Client: What is the target, and where does the antibody sit on it?

Consultant: It is a Pedobacter protein annotated as a rhodanese-related sulfurtransferase, possibly just one domain. The site spans several strands, nearby loops and a bit of helix, mixing charged and aromatic side chains. Everything said here about structures and binding comes from computation, not measurement.

Client: Here is the target sequence: MEILKWLTDWYKSNCDGDWEHSYGIKINTLDNPGWFVGIDLVDTKKDGKIINIKVDNTDDDWYSIKSEGSVFEGYGDSSKLPLLISKFKEFVESSNVQVLK

The starting Fv, numbered sequentially along each chain, is: VH: DVQLQESGPSLVKPSQTLSLTCSVTGDVDSVNLVSWIRKFPGNRLEYMGFVVLAGGKYYNPSLKSRISITRDTSKNQYYLDLNSVTTEDTATYYCANDNMDYWGQGTLVTVSA VL: DIVLTQSPATLSVTPGNSVSLSCRASQSVRMKLHWYQQKSHESPRLLIKYANQLQSGIPSRFSGSGSGTDFTLSINSVETEDFGMYFCQQSNEQPLTFGGGTKLEIK

Co-folded model of the target and the binder:
């Protein structure tokens, strides 16, 4: 609930008449099953920012986060959608840190 | 720099399973996801699916009943299995990294009796 | 599936002249349109991501433009090494799809 409101506010803050017609947010399911979250970074404050996190505990407990600058991509098991969005929030709010792995 | 290389049989009989391996070398830690793509005679490209190193999988719905994409994290290897092949599966098969900016050299697989 | 239609199917050009290759999508792919070059016996080579982002190591004579459904790859002053196949690819929706290609050949 609260994380969805945060995501909504972030999305709205990036809508400037141009960005939302070229970029945006995508949430899909995976064939495991699982979740994909793709969030465009181009022309946002995180444009060009790097992150790479991989967590593989079990077939029912895994996720990964990656950006090489243009898009934040999160993947996770069927329970991970809130976590993936929360990791995006952490990424956005961590303005002075780049993590390369 | 990362290098990808496909390997496997070049000839498969109809109704059998096509099995290919993608081996990743060089900057292997930069690869979180491997995609499989095939190119048919006549230059038509088809995206087949991906596997994420952490576990995620996606399969093109056109192949979903026949395809399996897996990985072995200890070997930096990614695998494609395509069941019940026909001559229509004759193609050059490629693996590619996350951004599809590094591709293997491709391997031609012919399905013929 | 999103269909990408490339035109022309074949484009003959004298080296030194400029060309434009078209890619049209069956529905909006926003900016999620990418361009590849493939020469005989080689793997596809990524030229441009997100409609207009030129990739590292790609000559500046290549450029991309467009959004939504209509996209263009431009090559200024074509060189002999530019001849080959060119494909567009969309990443707006799964499954990812490719155009049918444009063959660029010497006139």
């Amino acid at each position: 609930m609260e994380i969805l409101k945060w995501l909504t506010d972030w999305y709205k803050s990036n809508c400037d008449g141009d960005w939302e017609h070229s970029y945006g947010i995508k949430i899909n399911t995976l064939d495991n099953p699982g979740w994909f979250v793709g969030i465009d970074l181009v022309d946002t404050k995180k444009d060009g920012k790097i992150i790479n996190i991989k967590v593989d505990n079990t077939d029912d407990d895994w996720y990964s986060i990656k950006s090489e600058g243009s898009v934040f991509e999160g993947y996770g098991d069927s329970s991970k959608l809130p976590l993936l969005i929360s990791k995006f929030k952490e990424f956005v709010e961590s303005s002075n840190v780049q993590v390369l792995k | 720099d990362v290098q990808l290389q496909e390997s496997g049989p070049s000839l498969v009989k109809p109704s059998q399973t096509l099995s290919l391996t993608c081996s990743v070398t060089g900057d292997v830690d930069s690869v979180n996801l491997v995609s499989w793509i095939r190119k048919f005679p006549g230059n038509r490209l088809e995206y087949m699916g991906f596997v994420v190193l952490a576990g995620g999988k996606y399969y093109n719905p056109s192949l979903k009943s026949r395809i399996s994409i897996t990985r072995d994290t200890s070997k930096n290897q990614y695998y494609l299995d395509l069941n019940s092949v026909t001559t229509e599966d004759t193609a050059t098969y490629y693996c590619a990294n996350d951004n599809m900016d590094y591709w293997g050299q491709g391997t031609l697989v012919t399905v013929s009796a | 599936d999103i269909v990408l239609t490339q035109s022309p199917a074949t484009l003959s050009v004298t080296p030194g002249n400029s060309v434009s290759l078209s890619c049209r999508a069956s529905q909006s792919v926003r900016m999620k349109l990418h361009w590849y070059q493939q020469k005989s016996h080689e793997s596809p080579r990524l030229l441009i991501k997100y409609a207009n982002q030129l990739q590292s190591g790609i000559p500046s004579r290549f450029s991309g433009s467009g959004s939504g459904t209509d996209f263009t790859l431009s090559i200024n002053s074509v060189e002999t090494e530019d001849f080959g196949m060119y494909f567009c690819q969309q990443s707006n929706e799964q499954p990812l799809t490719f155009g049918g290609g444009t063959k660029l050949e010497i006139k």

Each trial alters the template, meaning the best design so far. What does VL K32R do?

Consultant: It is predicted to be tolerated, leaving the template unchanged. Arginine keeps lysine's salt bridge to target Asp40 and adds packing on Val71, without evident benefit.

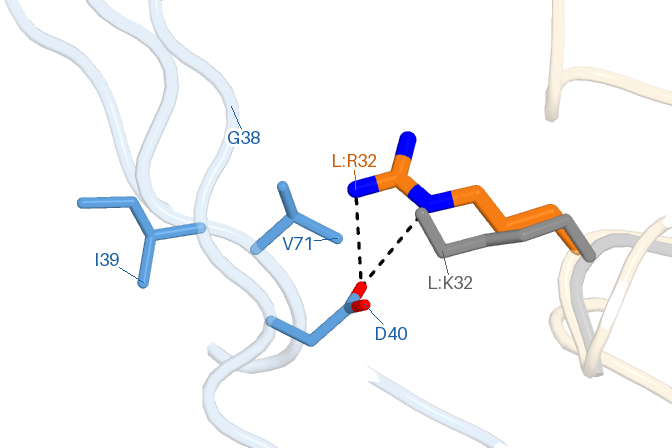
VL K32R near target Asp40 and Val71, with the old side chain gray, the new one orange and target residues blue. Each close-up shows one of several predicted models, with close polar atoms joined by dashes; the discussion ignores those that don't recur across predictions.

Client: And VH D29E + F50Y?

Consultant: The pair is predicted to be tolerated, without displacing the template. VH residue 29 hydrogen-bonds to target Lys54 through its backbone, which glutamate preserves. Tyrosine still lies against target Tyr75, though it loses phenylalanine's contact with Leu30.

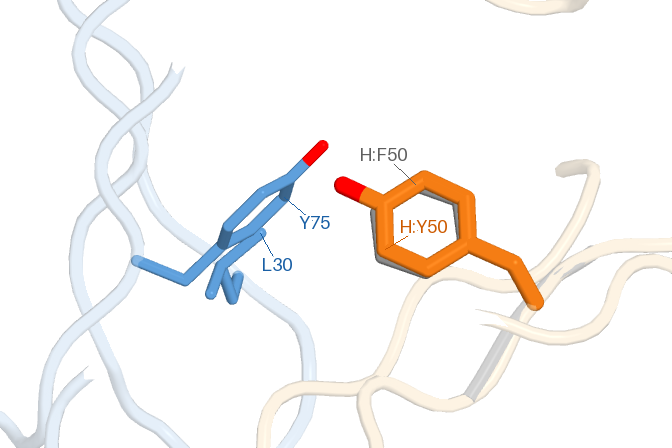
VH F50Y beside target Leu30 and Tyr75.

Client: What about VH Y58L + VL R30L?

Consultant: This is predicted to be advantageous and becomes the template. In CDR-H2, Tyr58 only grazed target Asp31, whereas leucine packs against target Leu30. In CDR-L1, leucine gives up arginine's hydrogen bond to the target's Tyr23 backbone but rests on both Ser22 and Tyr23. VH Asp29 and Val31 also gain backbone hydrogen bonds. Better nonpolar packing may explain the gain, but neither swap can be credited alone.

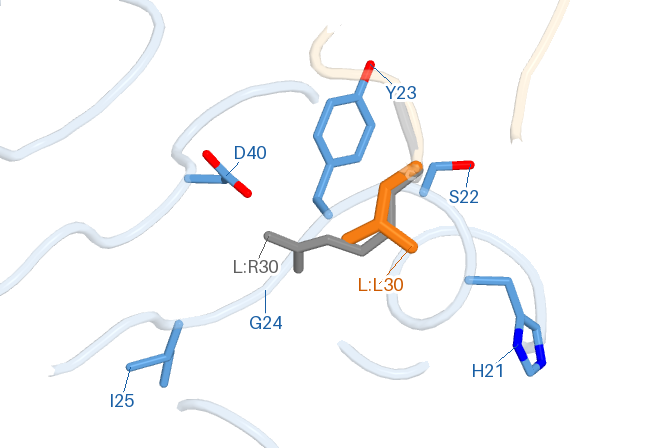
VL R30L beside target Ser22 and Tyr23.

Client: How does VH D98L fare?

Consultant: It is predicted to be damaging. This CDR-H3 aspartate forms a salt bridge with target Lys66, while leucine merely brushes Glu73 and Tyr75. Hydrogen bonds to target Asn52 and Ser70 also vanish. Lys66 probably needs its acidic partner.

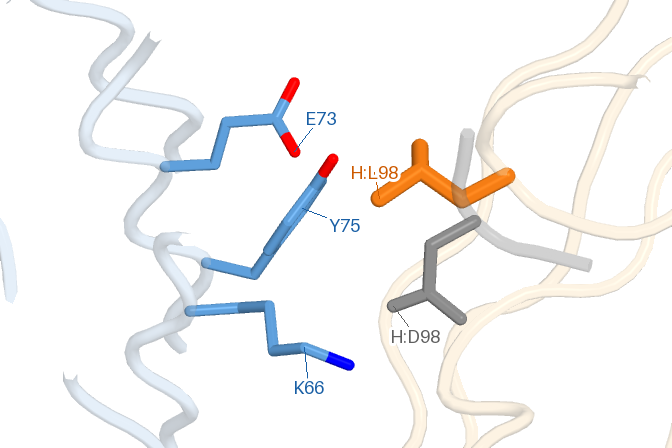
VH D98L near target Lys66, Glu73 and Tyr75.

Client: What happens with VL K32H?

Consultant: The swap is predicted to be advantageous, so it joins the template. The salt bridge to target Asp40 becomes a hydrogen bond. A shorter, less flexible partner may suit that spot, though the contacts alone do not explain the gain.

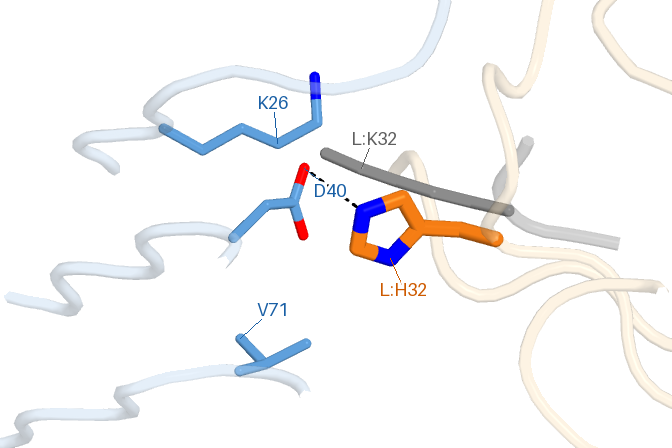
VL K32H near target Lys26, Asp40 and Val71.

Client: And VH D29N + G56T?

Consultant: Together they are predicted to be damaging. Asparagine retains the backbone bond to target Lys54. Threonine presses on target Leu30 and Trp62, which glycine hardly reached, and bonds to the target's Asn32 backbone. However, VH Gly55 loses its bond to that residue, and VH Asn32 stops packing on target Lys54 and Lys66.

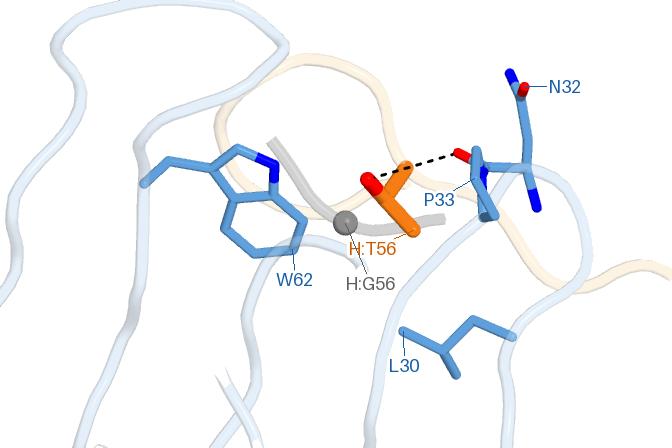
VH G56T among target Leu30, Asn32 and Trp62.

Client: What comes of VH L53Q + Y59K?

Consultant: They are predicted to be tolerated, and the template stays. Glutamine keeps leucine's packing on target Lys54 and adds a hydrogen bond, while VH Asn32 loses its own bond to that lysine. Lysine at VH 59 retains the backbone bond to target Asp31 but not tyrosine's packing.

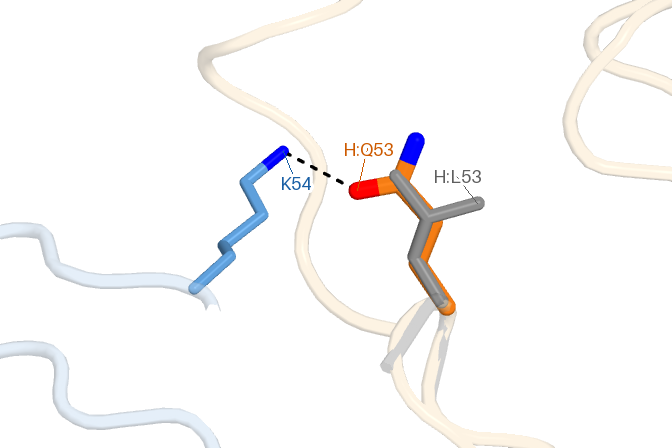
VH L53Q beside target Lys54.

Client: What about VH V31Y + G56V?

Consultant: The prediction is that they are severely damaging. Tyrosine preserves valine's backbone bond to target Lys54, and the new Val56 packs on target Asn32 and Trp62. Meanwhile, VH Lys57 comes off target Asn32, and VH Asn32 loses its bond to Lys54. Crowding in CDR-H2 is plausible, but the tyrosine may share the blame.

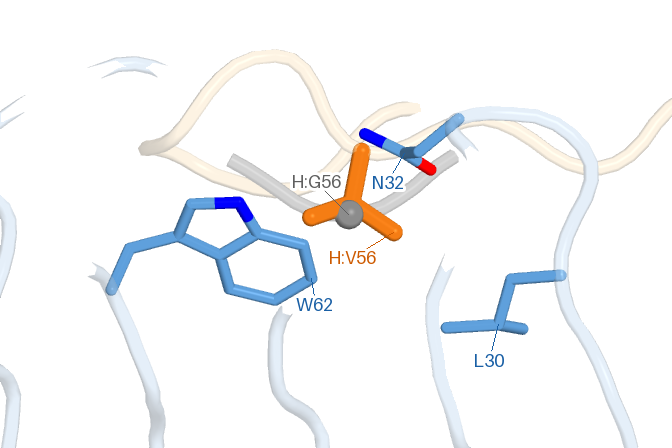
VH G56V among target Leu30, Asn32 and Trp62.

Client: How about VH D29P?

Consultant: Proline is predicted to be tolerated, though it is not kept. The backbone bond to target Lys54 survives, suggesting that this CDR-H1 side chain matters little.

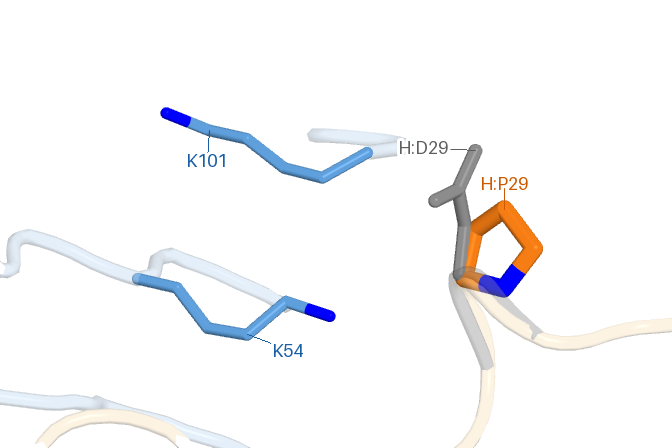
VH D29P near target Lys54 and Lys101.

Client: And VH Y59R?

Consultant: It is predicted to be tolerated, with no change of template. Arginine keeps the backbone bond to target Asp31 and trades tyrosine's packing for a salt bridge. Exposed salt bridges often yield little, because water competes for both charges.

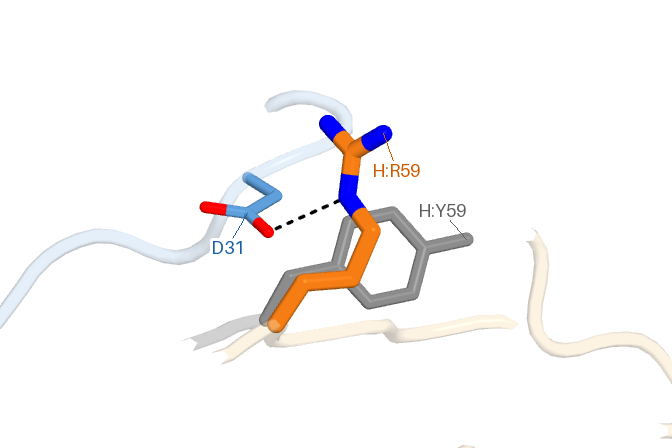
VH Y59R beside target Asp31.

Client: What does VH D98S + VL Y50K do?

Consultant: That combination is predicted to be damaging. Serine cannot replace the salt bridge to target Lys66, and lysine in CDR-L2 scarcely reaches target Ser70 and Val71, where tyrosine packed. Hydrogen bonds from VH Asn32 and VL Gln53 go too. Either swap could be responsible.

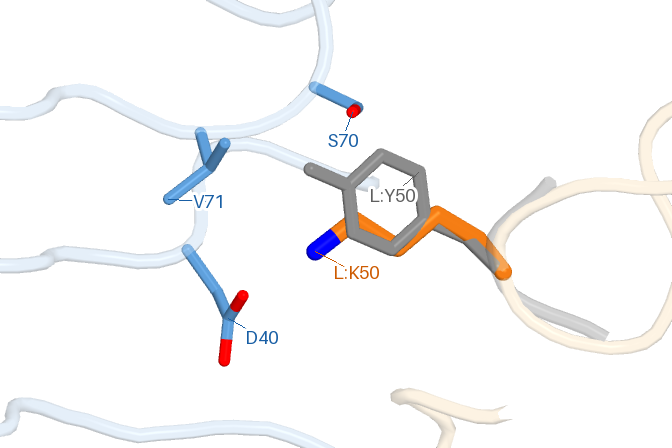
VL Y50K near target Asp40, Ser70 and Val71.

Client: What about VH N32D + G56L?

Consultant: These are predicted to be damaging. Aspartate keeps asparagine's hydrogen bond to target Asn52, drops the one to Ser64, and forms salt bridges with Lys54 and Lys66. Leucine packs on target Trp62 and Tyr75, far more than glycine's light touch. But the antibody shifts, and VH Asp29, Ser30 and Leu33 lose contacts, perhaps because leucine needs room.

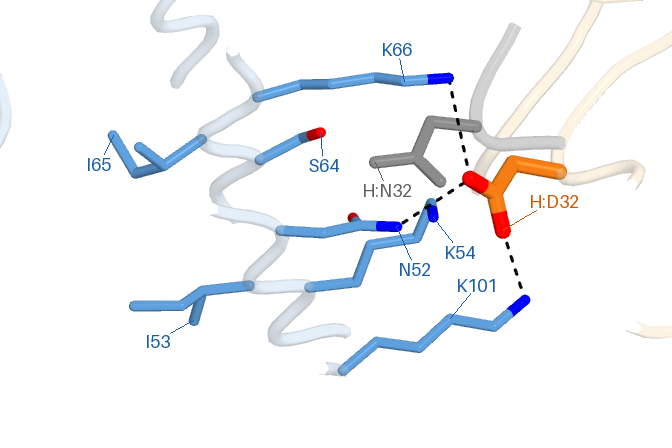
VH N32D near target Asn52, Lys54 and Lys66.

Client: How does VH L33T fare?

Consultant: Threonine is predicted to be tolerated, but is not adopted. It packs on target Tyr75 as leucine did, so a smaller side chain seems sufficient, although VH Asn32 loses its bond to Lys54.

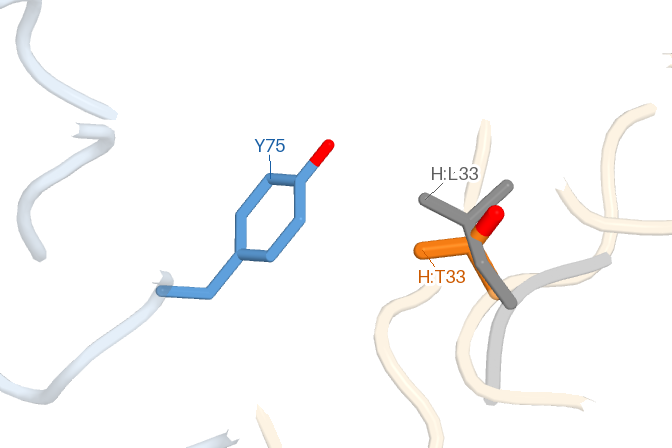
VH L33T beside target Tyr75.

Client: And VH G56N?

Consultant: This single swap is predicted to be severely damaging. Asparagine packs on target Leu30 and Trp62, and its neighbors gain contacts, but VH Leu58 leaves target Leu30 and VH Asn32 comes off Lys66. The loop may need glycine's small size or backbone freedom.

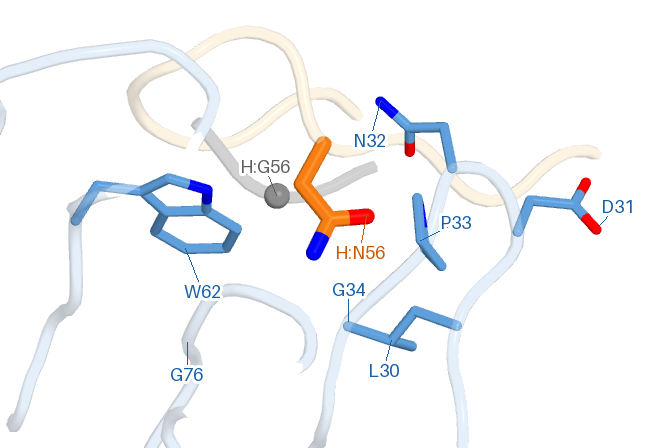
VH G56N among target Leu30, Asn32 and Trp62.

Client: What happens with VH V28E + F50Y?

Consultant: The predictions show them to be tolerated, and the template holds. Glutamate, like valine, only skims target Lys54, forming no salt bridge, and tyrosine takes phenylalanine's place against Tyr75. VH Asn32 loses its bond to Lys54 at no apparent cost.

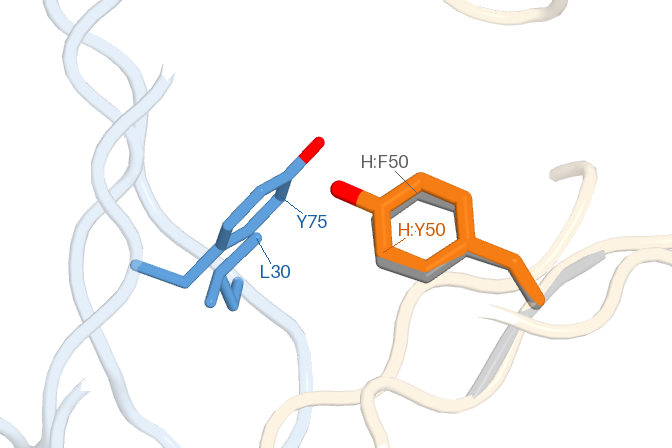
VH F50Y near target Leu30 and Tyr75.

Client: What about VH G56T by itself?

Consultant: It is predicted to be damaging. Threonine again fills the space by target Leu30 and Trp62, while VH Gly55 loses its hydrogen bond and VH Asn32 its packing on both lysines. This swap alone could therefore account for the earlier result with D29N.

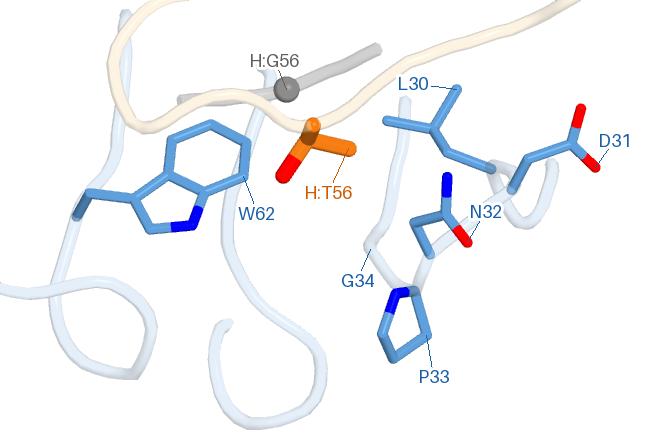
VH G56T near target Leu30, Asn32 and Trp62.

Client: And VH L33F + L58F?

Consultant: The two are predicted to be damaging. Phe33 still packs on target Tyr75, but Phe58 abandons target Leu30 and only grazes Asp31, as the original tyrosine did. VH Asn32 also loses contacts with both lysines. Leucine probably fits VH 58 better than a ring, though the effects cannot be separated.

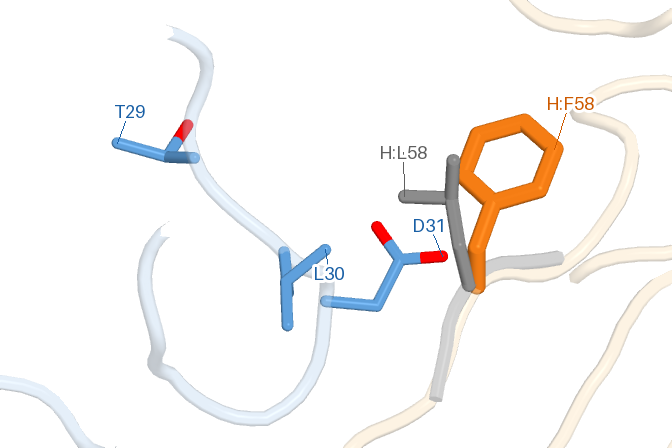
VH L58F near target Thr29, Leu30 and Asp31.

Client: What does VH N32D + A54P do?

Consultant: It is predicted to be advantageous and becomes the template. Aspartate keeps the bond to target Asn52 and forms salt bridges with Lys54 and Lys66. Proline packs on target Asp56, Trp62, Tyr63 and Ser64, which alanine hardly touched, and VH Leu53 gains a backbone bond to Ser64. These gains seem to outweigh several losses, including VH Arg71's salt bridge to Asp56, and the approach of VH Asp98 to like-charged target Glu68. N32D also appeared in a damaging pair, so its own contribution is uncertain.

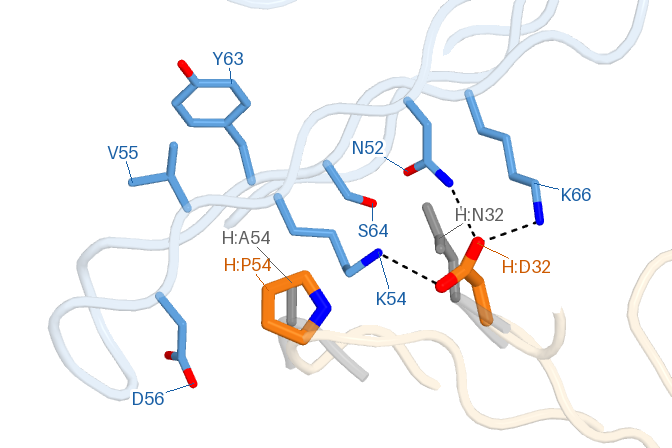
VH N32D + A54P near target Lys54, Asp56, Tyr63, Ser64 and Lys66.

Client: Which design is best overall?

Consultant: The one carrying VH N32D + A54P + Y58L and VL R30L + K32H. It is predicted to bind far better than the start, with a confidently modelled interface: VH: DVQLQESGPSLVKPSQTLSLTCSVTGDVDSVDLVSWIRKFPGNRLEYMGFVVLPGGKLYNPSLKSRISITRDTSKNQYYLDLNSVTTEDTATYYCANDNMDYWGQGTLVTVSA VL: DIVLTQSPATLSVTPGNSVSLSCRASQSVLMHLHWYQQKSHESPRLLIKYANQLQSGIPSRFSGSGSGTDFTLSINSVETEDFGMYFCQQSNEQPLTFGGGTKLEIK

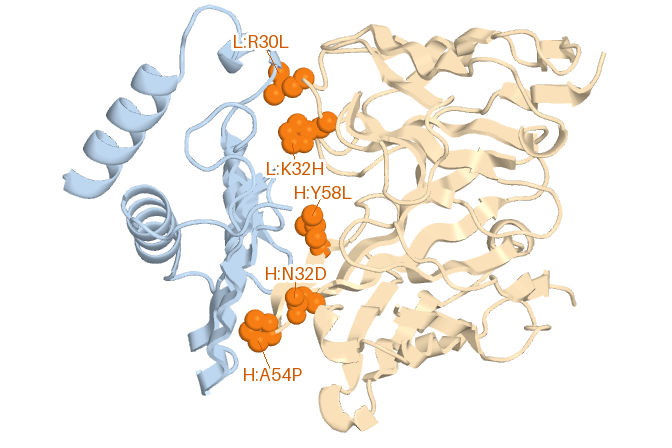
The final complex, with the target pale blue, the binder pale orange and side chains that differ from the start as orange spheres.

Client: So what does this target want from a binder?

Consultant: The predictions favor acids facing target Lys54 and Lys66: aspartate at VH 98, and at VH 32 when accompanied by Pro54. They favor compact nonpolar packing, with VH Pro54 against Trp62 and Tyr63, VH Leu58 against Leu30, and VL Leu30 against Ser22 and Tyr23, although these all arrived in pairs. Histidine at VL 32 is preferred to lysine or arginine opposite Asp40.

The best design also keeps an aromatic ring at VH 50 against target Tyr75, VL Tyr50 over Ser70 and Val71, and CDR-H2 backbone bonds to Asp31 and Asn32. VH 29 and 59, which bond through their backbones, accept varied side chains.

The predictions argue against removing the charge at VH 98, more tentatively against a ring at VH 58, and above all against replacing VH Gly56, where every substitute added contacts yet gave a poorer design.